Shaping an antibody Fv against a YokE-like PH domain

The target, a YokE-like PH domain-containing protein from a Candidatus Bathyarchaeota archaeon, presents a chemically mixed site. Hydrophobic side chains on its strands and helices lie among acidic and basic groups, and the backbone offers hydrogen-bonding partners of its own. A binder must cover the greasy patches without leaving nearby polar groups unsatisfied. All structures and binding outcomes here are computed predictions, untested by experiment.

Target sequence: MEENEMKETLQEIYIIAKDKNLKIRFFFKGVRYILCINGLIRARDKNFNIVPWSLAFGSKTPYSVLQTISIEKIEVENKDGDIMIFEKLDELISWLKKIRYEK

Starting Fv: VH: EVQLVQSGAEVKKPGASVKVSCKASGYTRTGGNISWVRQAPGQRLEWMGYISRRFGGEKYNEKFTGRVTITRDTSASTAYMELSSLRSEDTAVYYCARSPRSRGPRPRLTDAYWGQGTLVTVSS VL: DIQMTQSPSSLSASVGDRVTITCRASQDTNDELNWYQQKPGKAPKLLLYYASRLHSGVPSRFSGSGSGTDYTLTISSLQPEDFATYFCQQTFLEELTFGGGTKVEIK

Structure prediction before any mutation:
Amino acid sequence: MEENEMKETLQEIYIIAKDKNLKIRFFFKGVRYILCINGLIRARDKNFNIVPWSLAFGSKTPYSVLQTISIEKIEVENKDGDIMIFEKLDELISWLKKIRYEK
Amino acid sequence: EVQLVQSGAEVKKPGASVKVSCKASGYTRTGGNISWVRQAPGQRLEWMGYISRRFGGEKYNEKFTGRVTITRDTSASTAYMELSSLRSEDTAVYYCARSPRSRGPRPRLTDAYWGQGTLVTVSS
Amino acid sequence: DIQMTQSPSSLSASVGDRVTITCRASQDTNDELNWYQQKPGKAPKLLLYYASRLHSGVPSRFSGSGSGTDYTLTISSLQPEDFATYFCQQTFLEELTFGGGTKVEIK
């Protein structure tokens, strides 16, 4: 996925997550840090403690992290504790677009 | 405390479908996924899928994706699992299960509440 | 798929014995592993979640340990009500696979 396409994709994910009050967690293969969207984009360790972004992902932007590090698992959680698990980014995007237009 | 009550045992012929219901009673918390798990005689538990109670999203074990449909009726606190094109190897006890509402940053798919089970027998 | 292998498949023990059951995953489950107890004709009962956390109301003789791919359920002093089959389950990746079970029988 091209860098500009990934930036647009992450922006769309972020907008839908904010609009629907969702927490999204990206787990990566061979990486012990988690990219979390919960109002803000933050890095967390496997115990879910907030860590400095540079410790977790160095100088990579959130777009670059999603583009260059293989995703192992994506979790989406609402305020009521419903959880959806995805293993691929395109599955997440398709589902987010579906719920964006359902009331 | 949450109690899950499932519909009664069923006997089916091969090729038919079965639809098992799971109704929450005594429920005091909103949210959480509803999972469906089966167990053939003497076999391990086998996860079939889950449905998000509020989102309406569902996920299936790919072994069953073409034959299993999980739905919900949020107004009745009831979930349904329908298995089509039944085979003799589908003879099993079918359970619904729920996790407590997730709190804090750690996700939990921890099925603490289980229905009593529904025996489905598939025989000629 | 994450495959879950339990050992032993069965064991015989006496009241008061220390019982150890292992669960091995084909890949790292990030400690997202549950343990269940099941008696004949009954639904499974949650014992432990997140590898080592005790579910409410479960006696403290049950404990869990391990990480990565190797997990252990220990019953420190077996009681008569503990004769049952025990299953692990990973919840890290889809399929949410269960182990094959370990049957604990009275000696």

The prefixes H: and L: mark the binder's heavy and light chains, and residues without a prefix belong to the target. Numbering runs sequentially along each chain. Each trial alters the best design so far and is compared with it.

Trial 1. H:Phe55 to Met in CDR-H2 is paired with H:Pro105 to Gly in CDR-H3. The phenylalanine lies against Leu22, Asn78, Asp82, Met84 and Trp95, and the proline against Phe48. The variant is predicted to bind worse and is dropped. It has no reliable placement on the target, so its contacts are unknown. Replacing two rings with flexible residues may cost both packing and loop rigidity.

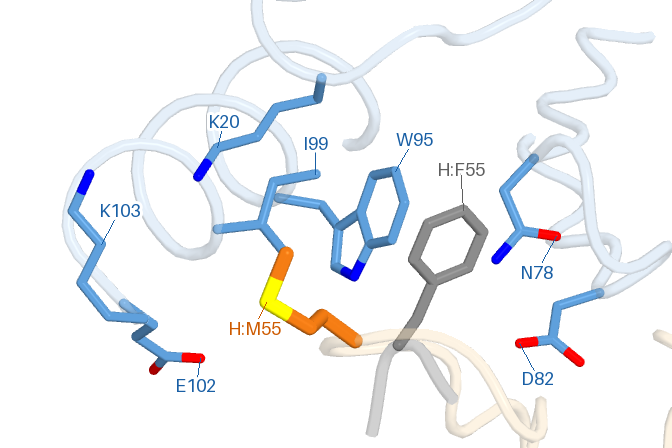
H:Phe55 to Met, overlaid on the earlier pose near Asn78, Asp82 and Trp95, with the old side chain gray, the new one orange and target residues blue. In every panel, a dashed line is a polar contact in that particular model; the text goes by what most predictions agree on, which may be fewer bonds.

Trial 2. The changes are H:Gly31 to Arg, H:Pro105 to Lys and L:Phe92 to Gln. The glycine, in CDR-H1, grazes Asp80 and Asp82, and the proline meets Phe48. The phenylalanine, in CDR-L3, rests on Phe27, Glu72 and Lys73, with a backbone hydrogen bond to Lys73. This set comes out behind in the prediction. No dependable pose emerges, but glutamine is plausibly a poorer partner for Phe27 than an aromatic ring.

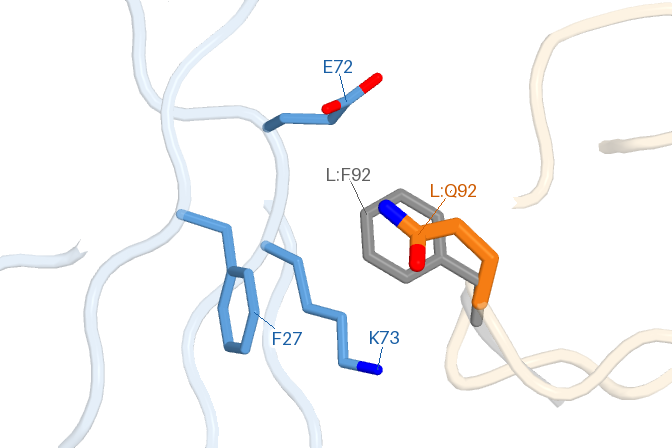
L:Phe92 to Gln, overlaid on the earlier pose beside Phe27, Glu72 and Lys73.

Trial 3. H:Gly31 to Tyr and H:Ser52 to Arg enlarge a glycine that skims Asp80 and Asp82 and a CDR-H2 serine that sits against Met84. The pair is predicted to be damaging. The binding geometry is uncertain, though a long, charged arginine may fit badly where serine approaches the target strand.

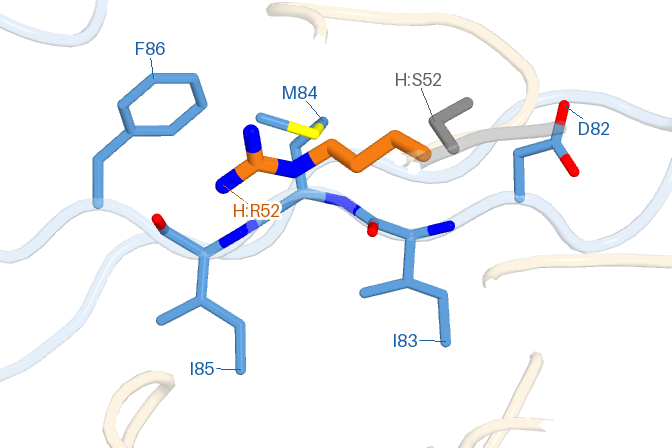
H:Ser52 to Arg, overlaid on the earlier pose along the strand from Asp82 to Phe86.

Trial 4. H:Lys59 to Gly accompanies H:Arg106 to Gln. The lysine, in CDR-H2, lies across Met84 and Phe86 and hydrogen-bonds to the Ile85 backbone, while the CDR-H3 arginine leans on Phe48. The variant is predicted to bind worse. It cannot be placed with confidence; glycine, however, has no side chain with which to replace the lysine's packing or hydrogen bond.

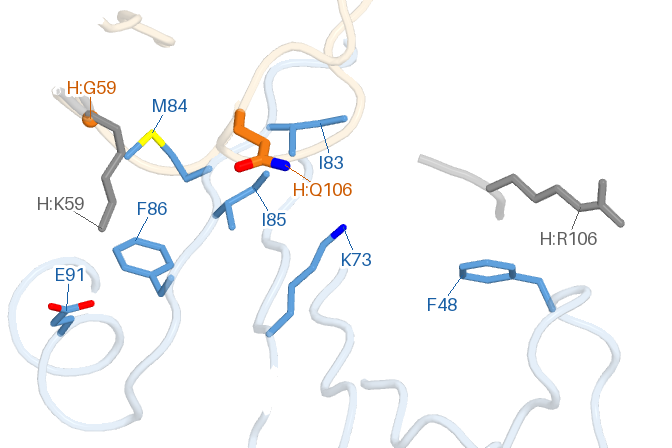
H:Arg106 to Gln and H:Lys59 to Gly, overlaid on the earlier pose with Phe48, Met84, Ile85 and Phe86.

Trial 5. H:Gly32 to Lys is combined with L:Phe92 to Met. The CDR-H1 glycine bonds through its backbone to Asp82, and the phenylalanine covers Phe27, Glu72 and Lys73. The combination comes out behind in the prediction, with no trustworthy pose. A side chain at H:32 may crowd a close backbone approach, and methionine lacks the ring's flat face.

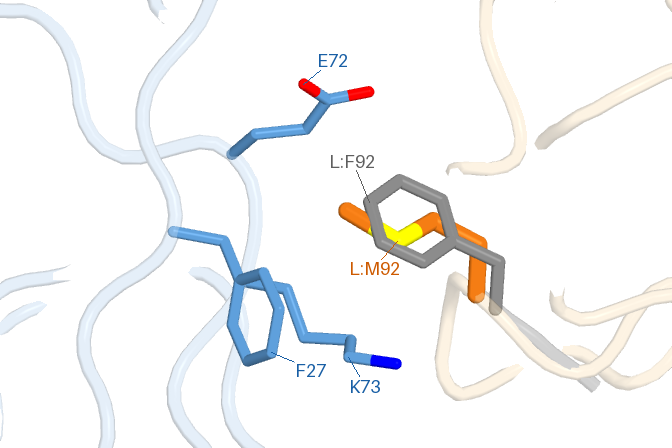
L:Phe92 to Met with Phe27, Glu72 and Lys73.

Trial 6. H:Glu58 to Leu and H:Lys59 to Gln alter neighbors in CDR-H2. The glutamate only brushes Met84, whereas the lysine contacts Met84, Phe86 and the Ile85 backbone. These changes are predicted to be damaging. The new contacts are unresolved, but the shorter glutamine may not reproduce the lysine's reach along this strand.

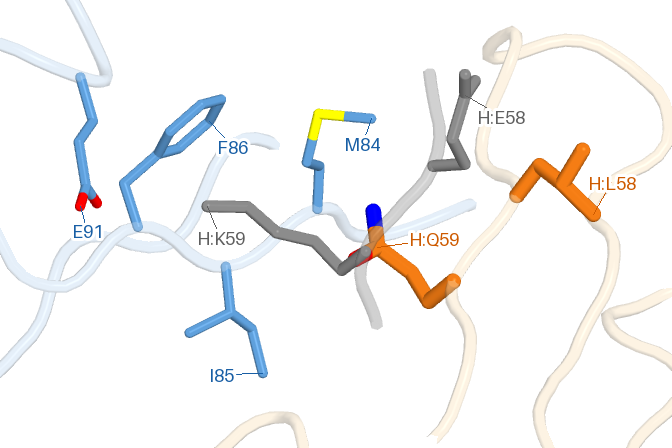
H:Lys59 to Gln and H:Glu58 to Leu near Met84, Ile85, Phe86 and Glu91.

Trial 7. H:Gly32 to Leu, H:Pro105 to Arg and L:Glu32 to Asn are made together. The glycine's backbone bonds to Asp82, and the proline touches Phe48. The glutamate, in CDR-L1, forms a salt bridge with Lys73 while lying close to the like-charged Glu75. The variant is predicted to bind worse, and its position on the target is unclear. Asparagine removes a possible repulsion but also the salt bridge, which may be a poor trade.

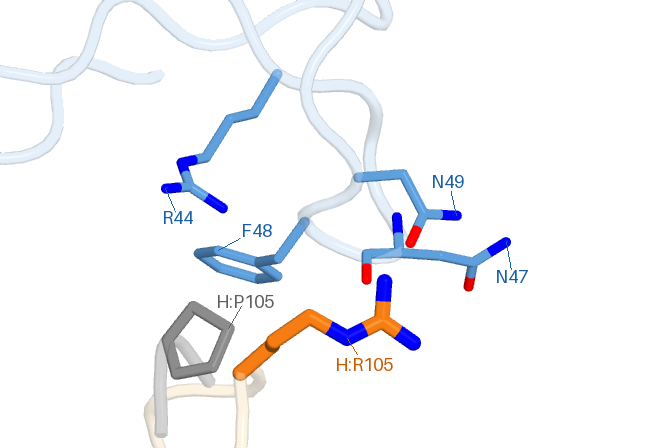
H:Pro105 to Arg, overlaid on the earlier pose near Arg44, Asn47 and Phe48.

Trial 8. H:Phe55 to Val and H:Gly57 to Ile put branched aliphatic side chains into CDR-H2. The phenylalanine reaches Leu22, Asn78, Asp82, Met84 and Trp95, while the glycine has only glancing contact with the last two. The pair comes out behind in the prediction. No firm pose is found. These compact side chains may be unable to span the patch that the ring covers.

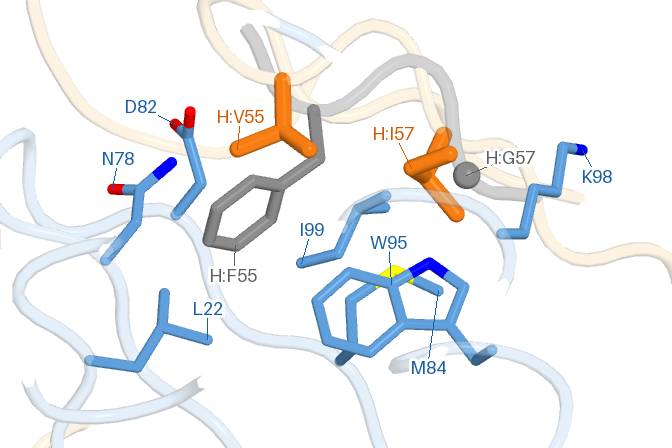
H:Phe55 to Val and H:Gly57 to Ile near Leu22, Met84 and Trp95.

Trial 9. The changes are H:Thr30 to Asp, H:Gly32 to Leu and H:Arg54 to Lys. The CDR-H1 threonine has no consistent target contact, and the glycine's backbone bonds to Asp82. The CDR-H2 arginine, close to Lys79, lies on Asp80 and Asp82, making a salt bridge to the former and a backbone hydrogen bond to the latter. The set is predicted to be damaging. With the pose in doubt, possible causes include added negative charge near an acidic loop, crowding at H:32 and loss of arginine's broad hydrogen-bonding group.

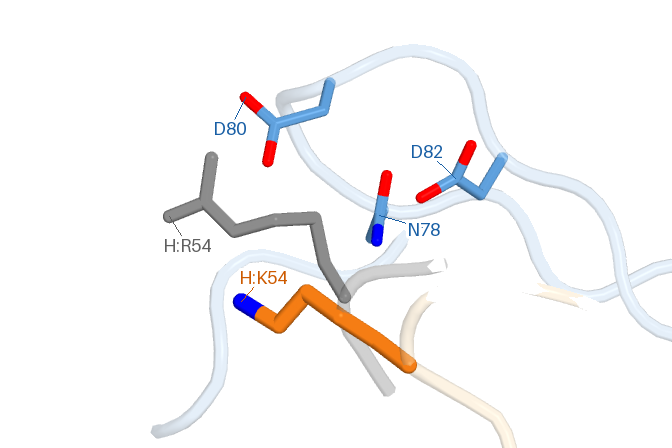
H:Arg54 to Lys with Asn78, Asp80 and Asp82.

Trial 10. H:Pro105 to Tyr, H:Arg106 to Glu and H:Pro107 to Ala rewrite a stretch of CDR-H3. All three original residues touch Phe48, and H:Pro107 also meets Arg25, Glu75 and Ile83. The variant is predicted to bind worse, so the starting Fv remains the best design so far. No reliable pose results. Removing both prolines while reversing a charge may unsettle the loop.

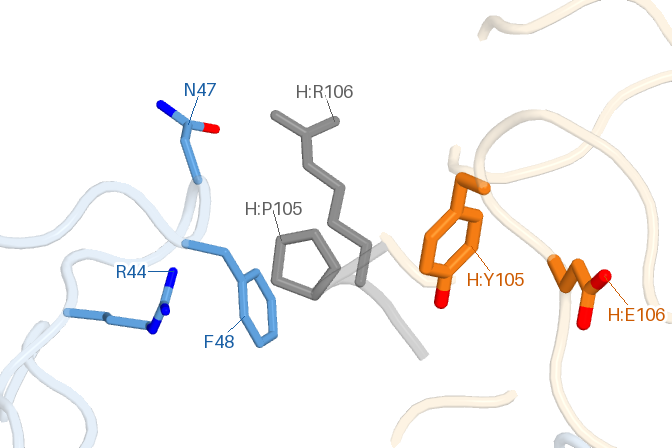
H:Pro105 to Tyr and H:Arg106 to Glu, overlaid on the earlier pose near Arg44, Asn47 and Phe48.

Trial 11. H:Glu58 to Tyr, H:Pro105 to Tyr and L:Phe92 to Tyr replace residues that respectively graze Met84, touch Phe48, and cover Phe27, Glu72 and Lys73. The variant comes out far ahead in the prediction, and all three changes are carried forward. H:Tyr105 keeps Phe48, adds packing on Arg25 and Arg44, and hydrogen-bonds to Arg44. L:Tyr92 retains the old contacts and gains a hydrogen bond to Glu72. H:Tyr58 still only grazes Met84. Elsewhere, H:Arg101 loses its packing on Asp80 and L:Leu93 its packing on Glu72. Tyrosine probably suits these mixed surfaces because it offers both a ring and a hydroxyl, though no single change can be credited. Since H:Tyr105 also appears in trial 10, its context evidently matters.

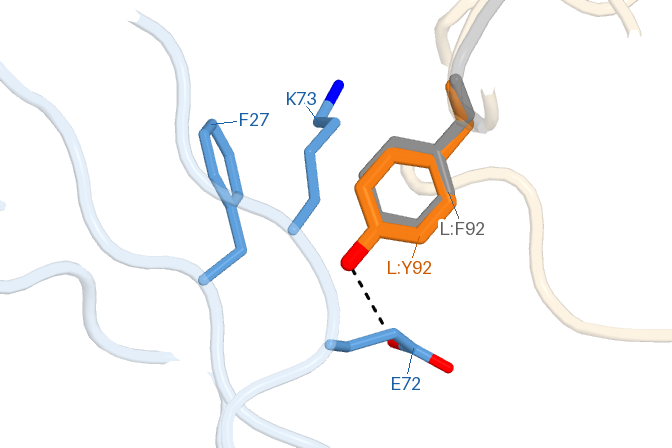
L:Phe92 to Tyr with Phe27, Glu72 and Lys73.

Trial 12. H:Arg53 to Lys and H:Tyr58 to Trp alter CDR-H2 residues that lightly touch Asp82 and Met84, respectively. The pair is predicted to bind worse and is set aside. Both new residues remain just as peripheral, while H:Tyr105, in another loop, loses its packing on Arg44. The contacts at the changed positions do not explain the result.

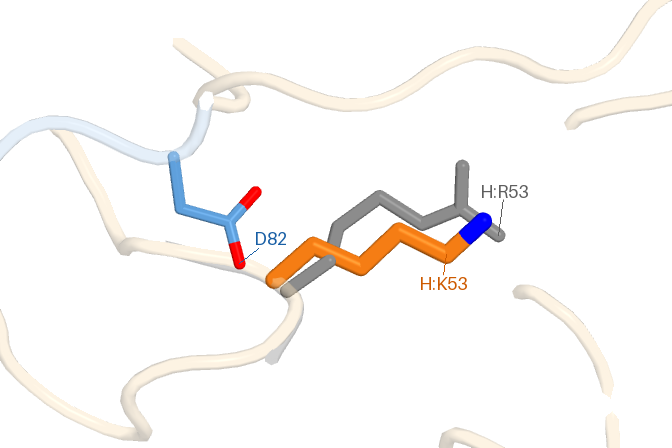
H:Arg53 to Lys beside Asp82.

Trial 13. H:Phe55 to Tyr is paired with H:Gly57 to Tyr. The phenylalanine lies against Leu22, Asn78, Asp82, Met84 and Trp95 and now also makes a backbone hydrogen bond to Asp82; the glycine skims Met84. The pair is predicted to be strongly advantageous, and this variant becomes the best design so far. H:Tyr55 shifts to the helical face at Trp95 and Ile99 and reaches Glu102. H:Tyr57 covers Met84, Phe86 and Trp95 and takes over the hydrogen bond to the Ile85 backbone from H:Lys59, which also leaves Met84. H:Gly32 trades its bond to Asp82 for one to the Gly81 backbone, H:Ser52 gains packing on Asp82, and H:Arg101 bonds to the Asp80 backbone. Together the two rings probably cover more of the hydrophobic patch than one can.

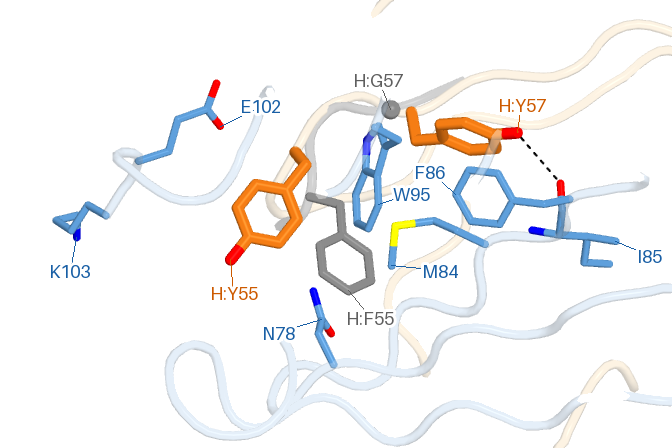
H:Phe55 to Tyr and H:Gly57 to Tyr with Met84, Ile85, Phe86, Trp95 and Glu102.

Trial 14. The changes are H:Gly31 to Ser, H:Arg103 to Lys and L:Glu32 to Arg. The glycine brushes Asp80 and Gly81, the CDR-H3 arginine has no lasting contact, and the glutamate pairs with Lys73 near Glu75. The variant comes out far behind in the prediction and is discarded. It has no dependable pose. Charge reversal at L:32 is a likely contributor, since it could turn the attraction to Lys73 into repulsion.

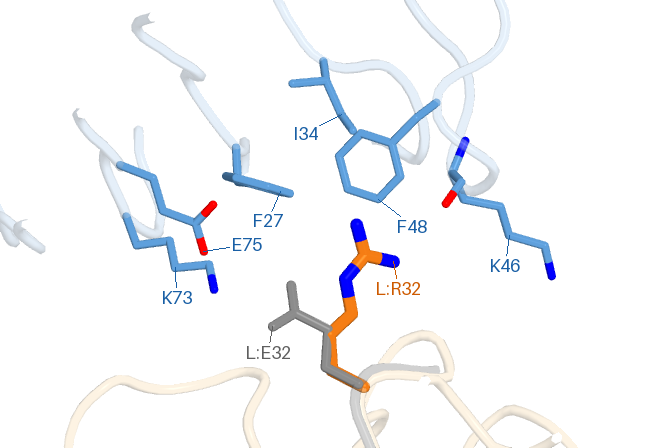
L:Glu32 to Arg, overlaid on the earlier pose near Lys46, Lys73 and Glu75.

Trial 15. H:Tyr57 to Arg accompanies H:Tyr105 to Asn. The first tyrosine contacts Met84, Phe86, Trp95 and the Ile85 backbone; the second now spreads over Lys23, Arg25, Cys36, Asn38, Arg44 and Phe48. The variant is predicted to bind much worse and is not kept. H:Arg57 preserves the strand contacts but loses Trp95, and H:Asn105 retains only Phe48. Both H:Arg57 and H:Lys59 gain salt bridges to Glu91, and H:Arg106 gains packing on Asn47. These additions apparently cannot make up for the lost aromatic packing.

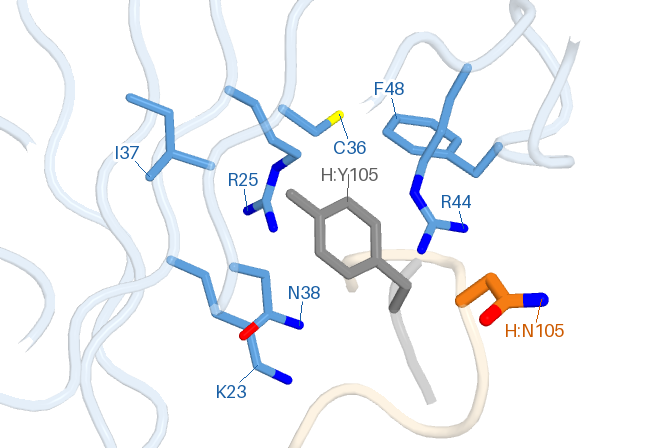
H:Tyr105 to Asn with Lys23, Arg25, Cys36, Asn38, Arg44 and Phe48.

The best design overall comes from trial 13. It differs from the start by tyrosines at H:55, H:57, H:58, H:105 and L:92, has a confidently modelled interface, and is predicted to bind much better.

Final Fv: VH: EVQLVQSGAEVKKPGASVKVSCKASGYTRTGGNISWVRQAPGQRLEWMGYISRRYGYYKYNEKFTGRVTITRDTSASTAYMELSSLRSEDTAVYYCARSPRSRGYRPRLTDAYWGQGTLVTVSS VL: DIQMTQSPSSLSASVGDRVTITCRASQDTNDELNWYQQKPGKAPKLLLYYASRLHSGVPSRFSGSGSGTDYTLTISSLQPEDFATYFCQQTYLEELTFGGGTKVEIK

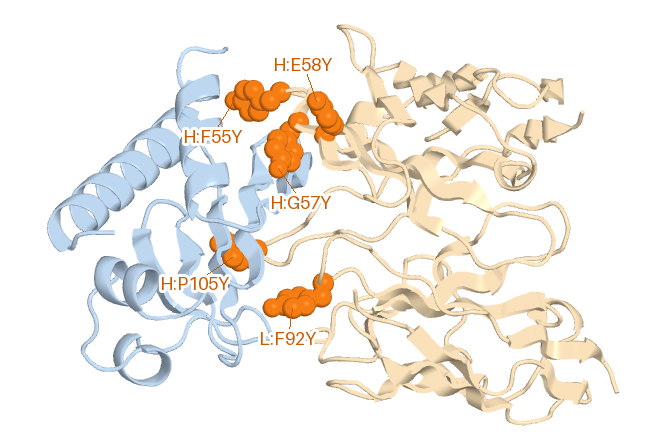
The final complex, with the target pale blue, the binder pale orange and side chains that differ from the start as orange spheres.

For this target, the predictions favor aromatic side chains with polar tips in three places. Tyrosines at H:55 and H:57 share the patch formed by Met84, Phe86, Trp95 and Ile99. H:Tyr105 lies across Arg25, Arg44 and Phe48, and L:Tyr92 covers Phe27 while bonding to Glu72. H:Tyr58 has no evident interface role.

Around these rings, the favored design keeps small residues at H:31, H:32 and H:52, H:Pro107 against Arg25 and Phe48, and hydrogen bonds from H:Asn33 and H:Tyr50 to the backbone of Ile83 and Ile85. It also pairs H:Arg54 with Asp80, L:Asp31 with Lys46 and L:Glu32 with Lys73. The predictions argue against crowding the small positions, removing the negative charge at L:32, or giving up aromatic coverage, even in exchange for salt bridges. Because every trial combines changes, these preferences are inferences from the overall pattern.